Substitutions in an antibody Fv against a bacterial NTF2 fold domain-containing protein

The target was a bacterial NTF2 fold domain-containing protein, or one domain of it: MALVAVSVAGETKHNVSPKDGLVPNAETAIKIAEAVWLPIYGDGIFKKKPFKARLVGDVWVVEGTLPLEMVGGVPLAEISKKDGKILRVSHGQ

The starting heavy and light chains, each numbered sequentially, were: VH: EVQLVQSGAEVKKPGESLKISCKGSGYTFTDYYIGWVRQMPGKGLEWMGLIYPFYDATEYSPSFQGQVTISADKSITTAYLQWSSLKASDTAMYYCARGDRGRPWVFDSWGQGTLVTVSS VL: DIVMTQTPLSSPVTLGQPASISCRSSQSLEDPFIPKGLSWLQQRPGQPPRLLIYEVSNRASGVPDRFSGSGAGTDFTLKISRVEAEDVGVYYCMQDFKSPLTFGGGTKVEIK

In silico complex, binder last:
């Protein structure tokens, strides 16, 4: 049987492709964004909470909040829903 | 100053193709989304879809999926709305609007509108 | 799809008096991780729509403070504290909490 000869022997690894993508929801997108921002911008990003996410097509747009009476920008990340690729990162201002 | 300038009014017959444009200026085009909104005569507003020119990523309202094509040309800071075959029911005013990077669907600037009339 | 229902359909108002426009969503717009995606637009006669309020209560740039938004859950309100002649037009609520974006049917404000 051709499938037996093919399936076999050399394959030791699987890759998961979940129906809802590797970044299925806003909370997961926010956790990824925090992990990316922290080494780039430092602990100061946590002064820009809450972090919130919007889905546009297949891209999570994650953004912080500018506290009342602060000037400057907020951190931003654009993350692929499907595979978690970091498409764009910035801190506005 | 931020401006979205749309192409002029169109009078077409059923079955004809059409591509209308929305040129953005006064801002970094690839940092913003462009949405398209339809307003049929005497009616309210309907969201048609959105494009992010940075990636050419699009999202369509289910009501318009397969009915129109949304595209952009970054080199001339212009978004497009396109029909392959117009129907009389496509007679409407069409607006483009830009959405902030962090708030893609908060349309903070609007084009002047393009009136499309489709009649025999 | 989230259905947005506006009341009243028409709001004739005496100059200088307040106006209040209601918008109800068919499901809650509250989530700890997703912004409160409720906006208000103004469309003056013969003009394109204009953003007044975003995320329930934030005034857009250049919008006078006589316009205010409030609400939570499924119930949202736009108030004009003192209506001026330039406020004549149709007002729309819009949600972007969940795709697809949907608008209310509009409320016409006019001077009586």
């Amino acid at each position: 049987m051709a499938l037996v000869a093919v399936s076999v022997a050399g394959e030791t690894k699987h890759n998961v492709s979940p129906k809802d993508g590797l970044v299925p929801n806003a909370e997961t997108a926010i956790k990824i964004a925090e992990a990316v921002w922290l080494p780039i911008y430092g602990d100061g990003i946590f002064k820009k909470k809450p972090f919130k996410a919007r889905l546009v097509g297949d891209v999570w747009v994650v953004e912080g909040t500018l506290p009342l009476e602060m000037v400057g920008g907020v951190p931003l990340a654009e993350i692929s829903k499907k595979d978690g690729k970091i498409l764009r990162v910035s801190h506005g201002q | 100053e931020v401006q979205l300038v749309q192409s002029g009014a169109e009078v077409k017959k059923p079955g004809e193709s059409l591509k209308i444009s929305c040129k953005g200026s006064g801002y970094t085009f690839t940092d913003y989304y462009i949405g398209w909104v339809r307003q049929m005569p005497g009616k309210g507003l309907e969201w048609m879809g959105l494009i992010y020119p940075f990636y050419d990523a699009t999202e369509y309202s289910p009501s318009f999926q397969g009915q129109v094509t949304i595209s952009a040309d970054k080199s001339i800071t212009t978004a497009y709305l396109q029909w392959s075959s117009l129907k009389a029911s496509d007679t409407a005013m069409y607006y483009c609007a830009r959405g902030d990077r962090g708030r893609p669907w908060v349309f903070d600037s609007w084009g002047q509108g393009t009136l499309v009339t489709v009649s025999s | 799809d989230i259905v947005m229902t506006q009341t009243p359909l028409s709001s004739p108002v005496t100059l200088g008096q307040p106006a209040s426009i209601s918008c109800r969503s068919s499901q809650s717009l509250e989530d700890p991780f997703i912004p409160k995606g409720l906006s208000w637009l103004q469309q003056r006669p013969g003009q394109p729509p204009r953003l007044l309020i975003y995320e329930v209560s934030n005034r857009a740039s250049g919008v006078p403070d006589r316009f205010s938004g409030s609400g939570a859950g499924t119930d949202f309100t736009l108030k004009i504290s003192r209506v001026e002649a330039e406020d004549v037009g149709v007002y729309y609520c819009m949600q972007d909490f969940k795709s697809p974006l949907t608008f209310g049917g509009g409320t016409k404000v006019e001077i009586k």

All structures and outcomes reported here are predictions from a structural model, plausible but untested by experiment.

The first candidate changed heavy tyrosine 52 to aspartate and light isoleucine 34 to valine. Binding was expected to decrease relative to the starting design, which remained the template (the best design so far). In CDR-H2, heavy Tyr52 had hydrogen-bonded to target Glu78 and Arg88. Aspartate lost these bonds and put a probably repulsive negative charge beside Glu78, while the salt bridge from heavy Asp31 to Arg88 also disappeared. Light residue 34, in CDR-L1, only grazed the target in either form.

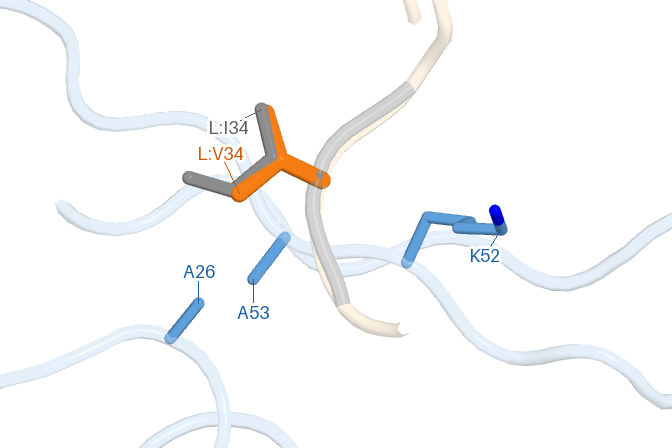
Light isoleucine 34 to valine beside target Ala26, Lys52 and Ala53, with the old side chain gray, the new one orange and target residues blue. The close-ups each come from a single predicted structure, whose polar contacts are dashed; only those that persist from model to model count as bonds in the text.

Heavy arginine 101 to tyrosine, paired with light proline 32 to glutamate, was predicted to be strongly unfavorable. From CDR-H3, heavy Arg101 had formed a salt bridge with target Glu78, hydrogen-bonded to Ser90 and rested against Leu76 and Arg88, whereas light Pro32 had only brushed target Lys52. The candidate could not be placed reliably, but a neutral tyrosine would be unable to keep the salt bridge.

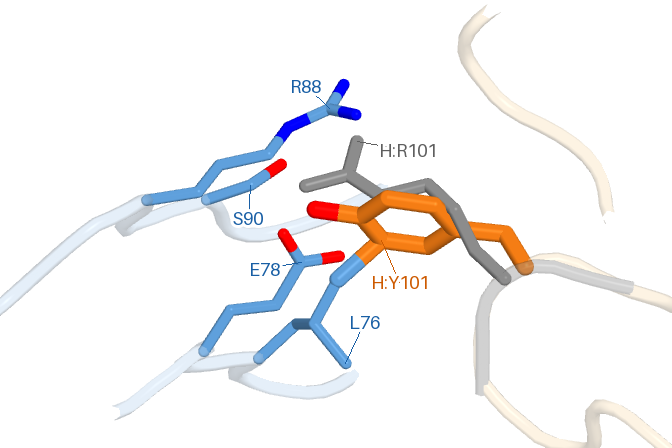
Heavy arginine 101 to tyrosine, with target Leu76, Glu78, Arg88 and Ser90.

In the candidate combining heavy arginine 101 to tyrosine with heavy glycine 102 to proline, the modelled interaction was weakened. Heavy Gly102 had lain just within reach of target Arg54, Val61, Glu63 and Leu76. The new contacts were uncertain, although proline may have restricted a loop already deprived of the arginine's charge.

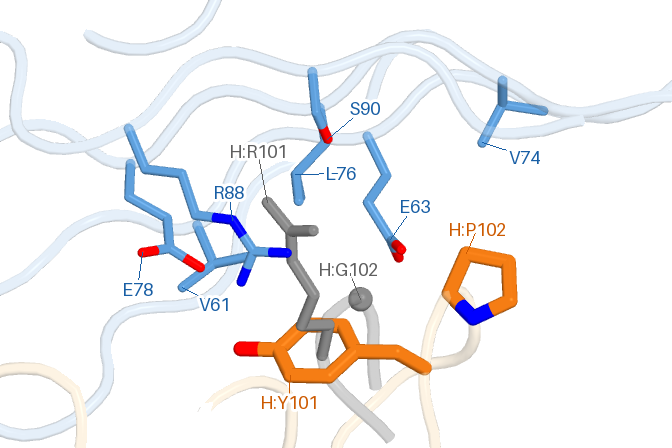
Heavy arginine 101 to tyrosine and glycine 102 to proline, near target Glu63, Leu76, Glu78 and Arg88.

With heavy arginine 103 changed to tyrosine and light phenylalanine 33 to arginine, the Fv was predicted to bind far more loosely. Heavy Arg103 had made only marginal contact, but light Phe33 had lain against target helix residues Ala26, Glu27 and Ile30 and shared a backbone hydrogen bond with Ala53. No dependable structure emerged, though arginine would plausibly cover that patch less well than an aromatic ring.

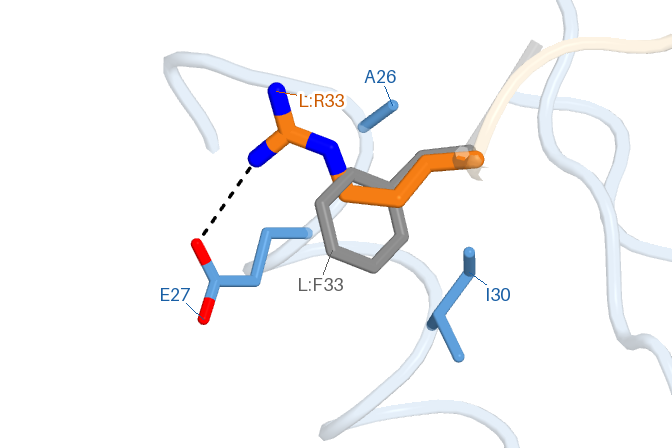
Light phenylalanine 33 to arginine, with target Ala26, Glu27 and Ile30.

For predicted binding, heavy glycine 102 to alanine together with heavy proline 104 to serine was harmful. Heavy Pro104 had rested on target Val56, a nonpolar contact to which serine is less suited, and alanine may have crowded the glycine's position. Neither idea could be checked, because the binding geometry was uncertain.

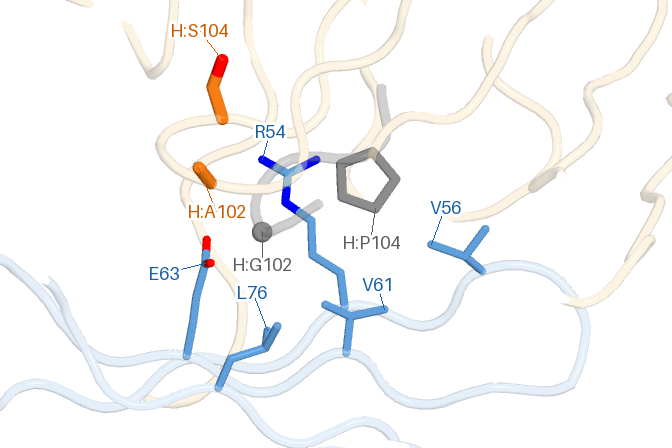
Heavy glycine 102 to alanine and proline 104 to serine, near target Arg54, Val56, Val61, Glu63 and Leu76.

The computed affinity of the candidate carrying light isoleucine 34 to phenylalanine and light glutamate 55 to tyrosine decreased sharply. Light Glu55, in CDR-L2, had formed a salt bridge with target Arg54 that tyrosine cannot reproduce. Phenylalanine also added bulk near target Ala26, Lys52 and Ala53, but without a trustworthy complex its effect was unclear.

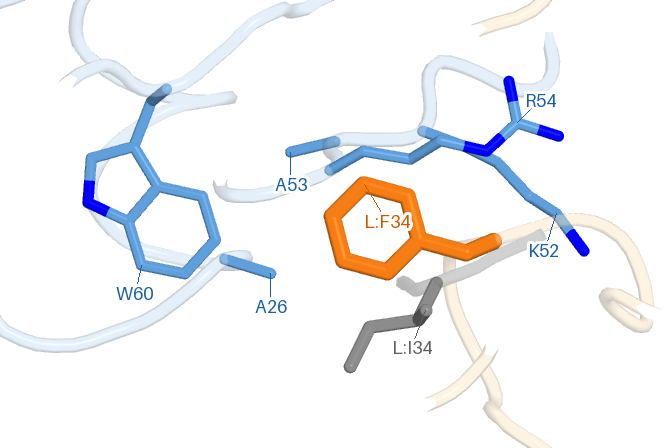
Light isoleucine 34 to phenylalanine, overlaid on the earlier design's pose, with target Ala26, Lys52, Ala53, Arg54 and Trp60.

Once heavy alanine 57 was changed to leucine and light leucine 101 to glycine, binding was expected to increase relative to the template. Heavy Ala57 had made no lasting contact, whereas the longer leucine reached from CDR-H2 to target Val56 and Val59. Light residue 101, in CDR-L3, engaged the target in neither form. The added hydrophobic contact was the likelier explanation, although it was not tested alone. Both substitutions entered the template.

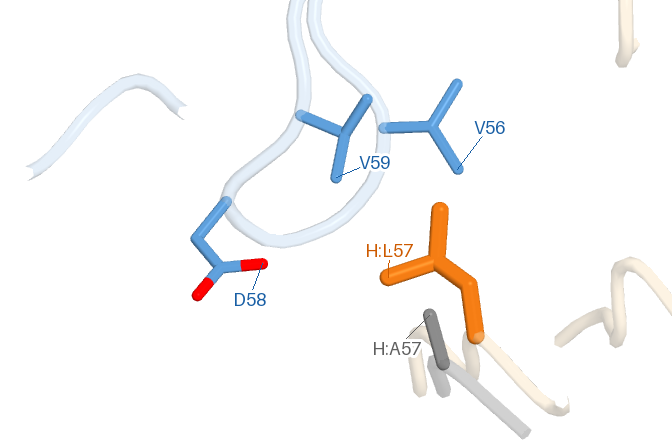
Heavy alanine 57 to leucine, with target Val56, Asp58 and Val59.

Heavy leucine 57 to alanine, combined with heavy tryptophan 105 to phenylalanine, was computed to be unfavorable. Alanine gave up the contacts with target Val56 and Val59, and the smaller ring in CDR-H3 kept Arg54 but lost Val56. Heavy Leu50 came against Val56, apparently without compensating, and heavy Arg101 lost its salt bridge to target Glu78.

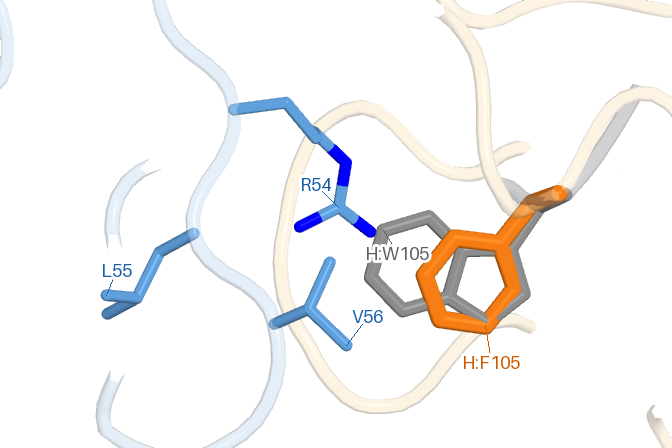
Heavy tryptophan 105 to phenylalanine, with target Arg54, Leu55 and Val56.

In the candidate with heavy arginine 101 to glutamine and light phenylalanine 33 to lysine, the predicted interaction was greatly weakened. Its position on the target was unresolved. As in earlier substitutions at these sites, the loss of a charge near target Glu78, of a ring against the target helix, or of both could have been responsible.

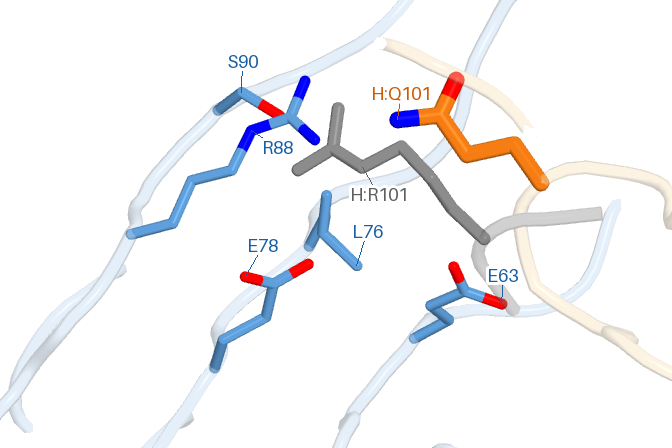
Heavy arginine 101 to glutamine, with target Glu63, Leu76, Glu78, Arg88 and Ser90.

After heavy glycine 102 was changed to isoleucine and light aspartate 96 to arginine, the modelled Fv bound much more loosely. Light Arg96, in CDR-L3, kept the aspartate's backbone hydrogen bond to target Arg54 but pressed a second positive charge against that residue, which probably caused repulsion. Heavy Ile102 only skimmed target Glu63 and Val74, gaining little contact for its bulk.

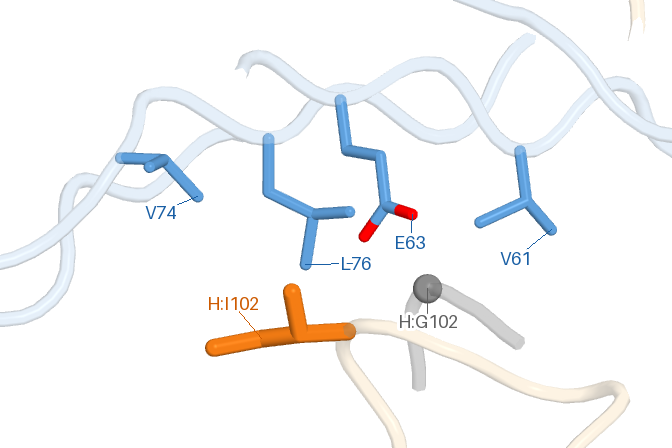
Heavy glycine 102 to isoleucine, with target Val61, Glu63, Val74 and Leu76.

Heavy arginine 103 to methionine with light phenylalanine 97 to arginine was very harmful to predicted binding. In this template, heavy Arg103 formed a salt bridge with target Glu63, which methionine exchanged for contact with Arg54. Light Phe97 had lightly touched Arg54, while its replacement, perhaps repelled, made no stable contact. Heavy Thr30 and Phe54 also disengaged from target Arg88, and heavy Arg101 lost its salt bridge to Glu78.

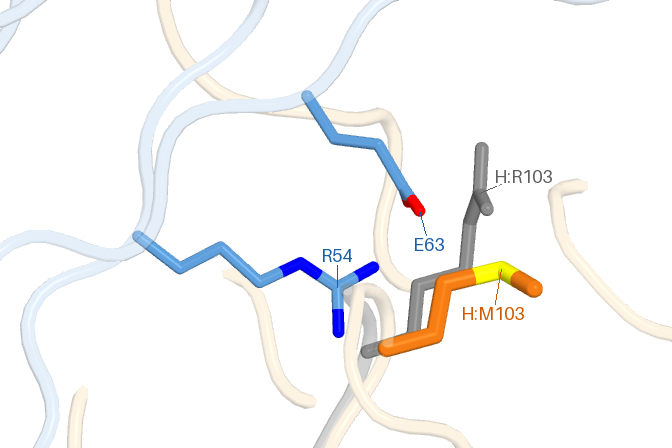
Heavy arginine 103 to methionine, with target Arg54 and Glu63.

For heavy phenylalanine 54 to tryptophan plus heavy leucine 57 to valine, the predicted affinity fell steeply. Heavy Phe54 had leaned on target Arg88, a contact that the larger tryptophan failed to hold. The shorter valine still met target Val59 but no longer Val56. Both CDR-H2 sites thus appeared sensitive to side-chain size, although their contributions could not be separated.

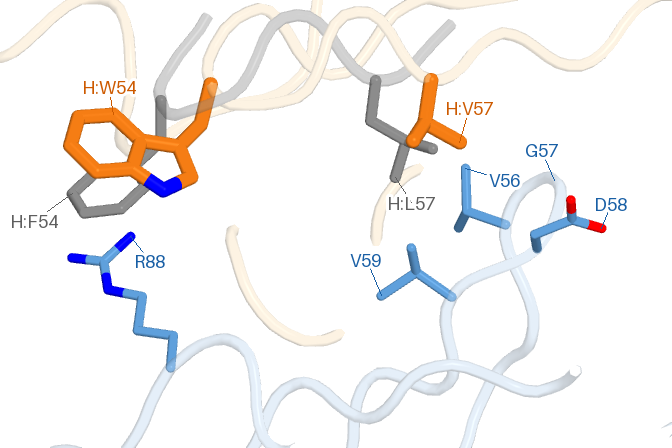
Heavy leucine 57 to valine and phenylalanine 54 to tryptophan, with target Val56, Gly57, Asp58, Val59 and Arg88.

Once heavy aspartate 100 was changed to lysine and light proline 32 to glutamate, binding was expected to increase over the template. Heavy Asp100 had sat near the similarly negative target Glu63, so lysine probably relieved repulsion despite making no lasting contact itself. Light Glu32 and its neighbour Asp31 both gained backbone hydrogen bonds to target Lys52. The same glutamate had earlier accompanied heavy Tyr101, suggesting that the tyrosine had been the liability, albeit on a different template. Both new substitutions were carried forward.

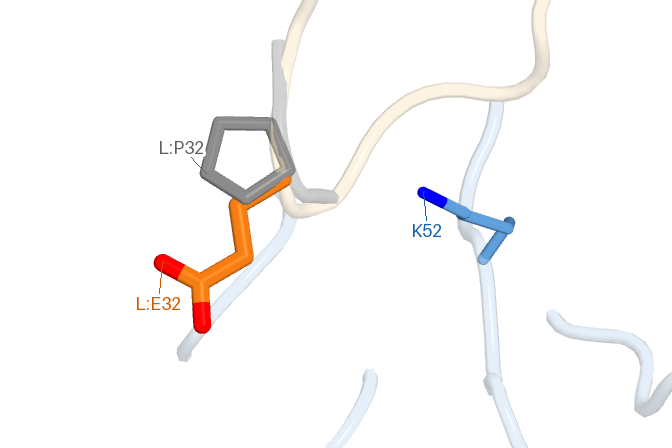
Light proline 32 to glutamate, with target Lys52.

Heavy aspartate 108 to valine with light isoleucine 34 to valine was predicted to be unfavorable. Heavy residue 108, in CDR-H3, had no stable target contact before or after, and light residue 34 remained peripheral. Heavy Arg101 gained interactions with target Glu63 and Gly92, but backbone hydrogen bonds were lost from heavy Thr30 to target Arg88 and from light Asp31 to target Lys52, possibly outweighing that gain.

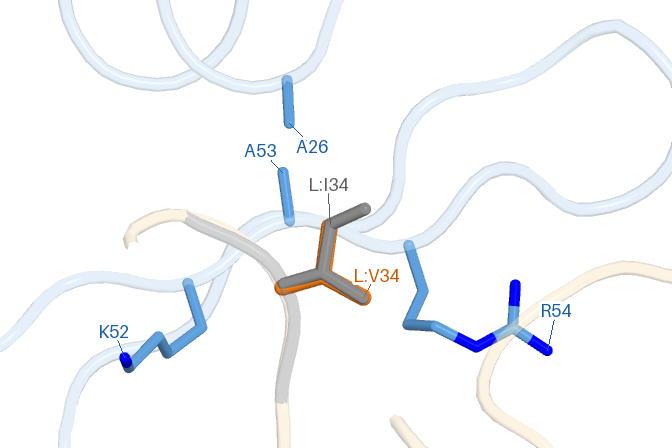
Light isoleucine 34 to valine, with target Ala26, Lys52, Ala53 and Arg54.

In the candidate pairing heavy glycine 99 to serine with light isoleucine 34 to valine, the computed interaction was weakened. Heavy residue 99, in CDR-H3, did not engage the target in either form, and light Val34 kept the isoleucine's glancing contacts. The cost seemed indirect, as heavy Trp105 left target Val56 and light Asp31 again lost its bond to target Lys52.

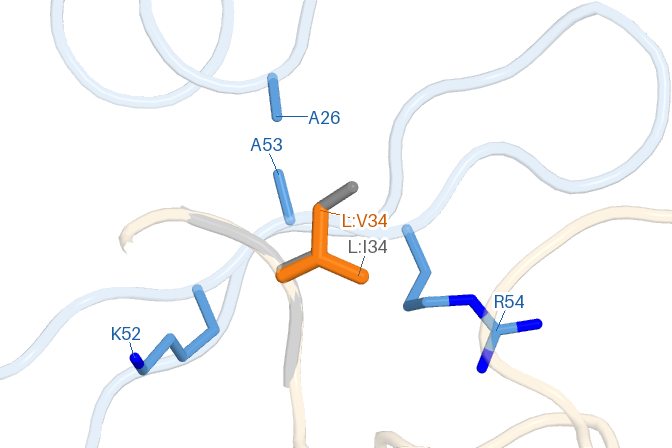
Light isoleucine 34 to valine, beside target Ala26, Lys52, Ala53 and Arg54.

With heavy glycine 99 changed to serine and heavy aspartate 108 to valine, the Fv was predicted to bind more tightly, and it became the template. Neither residue made steady contact, but heavy Arg101 settled against target Gly92 and hydrogen-bonded to its backbone, perhaps through an adjustment of CDR-H3. Each substitution had fared worse when paired with light Val34, which implicated that valine in the two preceding results.

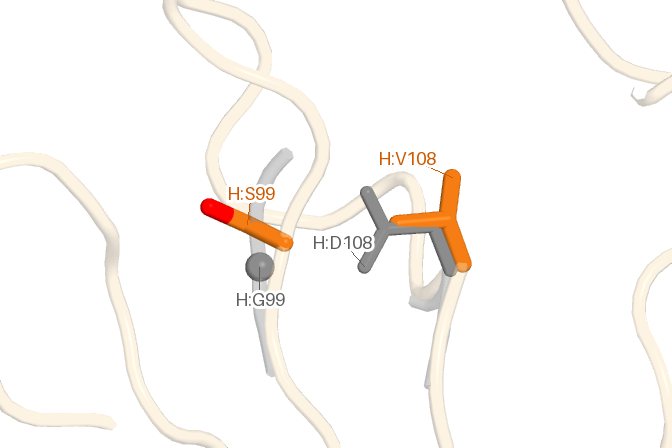
Heavy glycine 99 to serine and aspartate 108 to valine, with no target residue close enough to be drawn.

This candidate was the best overall, with a confidently modelled interface and far better predicted binding than the start. It carried the new residues Leu57, Ser99, Lys100 and Val108 in the heavy chain and Glu32 and Gly101 in the light chain.

Its sequence was: VH: EVQLVQSGAEVKKPGESLKISCKGSGYTFTDYYIGWVRQMPGKGLEWMGLIYPFYDLTEYSPSFQGQVTISADKSITTAYLQWSSLKASDTAMYYCARSKRGRPWVFVSWGQGTLVTVSS VL: DIVMTQTPLSSPVTLGQPASISCRSSQSLEDEFIPKGLSWLQQRPGQPPRLLIYEVSNRASGVPDRFSGSGAGTDFTLKISRVEAEDVGVYYCMQDFKSPGTFGGGTKVEIK

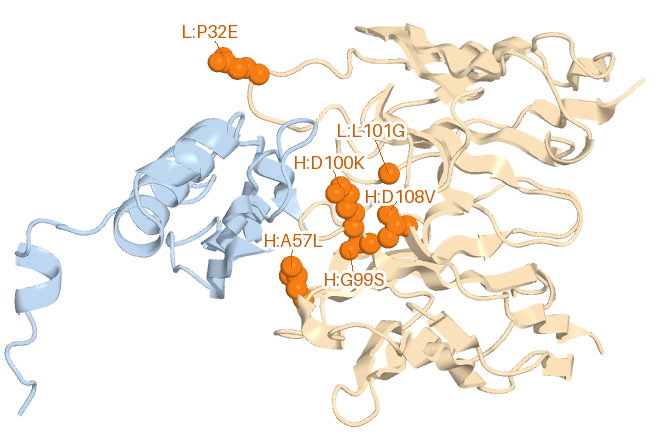
The whole final complex, with the target pale blue, the binder pale orange and side chains that differ from the start as orange spheres.

Overall, the predictions favored ample nonpolar cover of target Val56 and Val59, with heavy Leu57 reaching both and heavy Tyr33, Pro104 and Trp105 surrounding Val56. They favored aromatic residues at heavy 52, 54 and 55 around target Glu78 and Arg88, with the tyrosines supplying hydrogen bonds and heavy Asp31 a salt bridge. Arginines were preferred at heavy 101 and 103, both of which ultimately paired with target Glu63. In the light chain, the favored arrangement had Phe33 on the target helix, isoleucine at 34, and backbone hydrogen bonds to target Lys52, Ala53 and Arg54. Although paired substitutions left individual contributions uncertain, the predictions argued against acidic residues near target Glu63 or Glu78, added positive charge beside target Arg54, smaller side chains around target Val56, and bulkier replacements for heavy Phe54 or Gly102.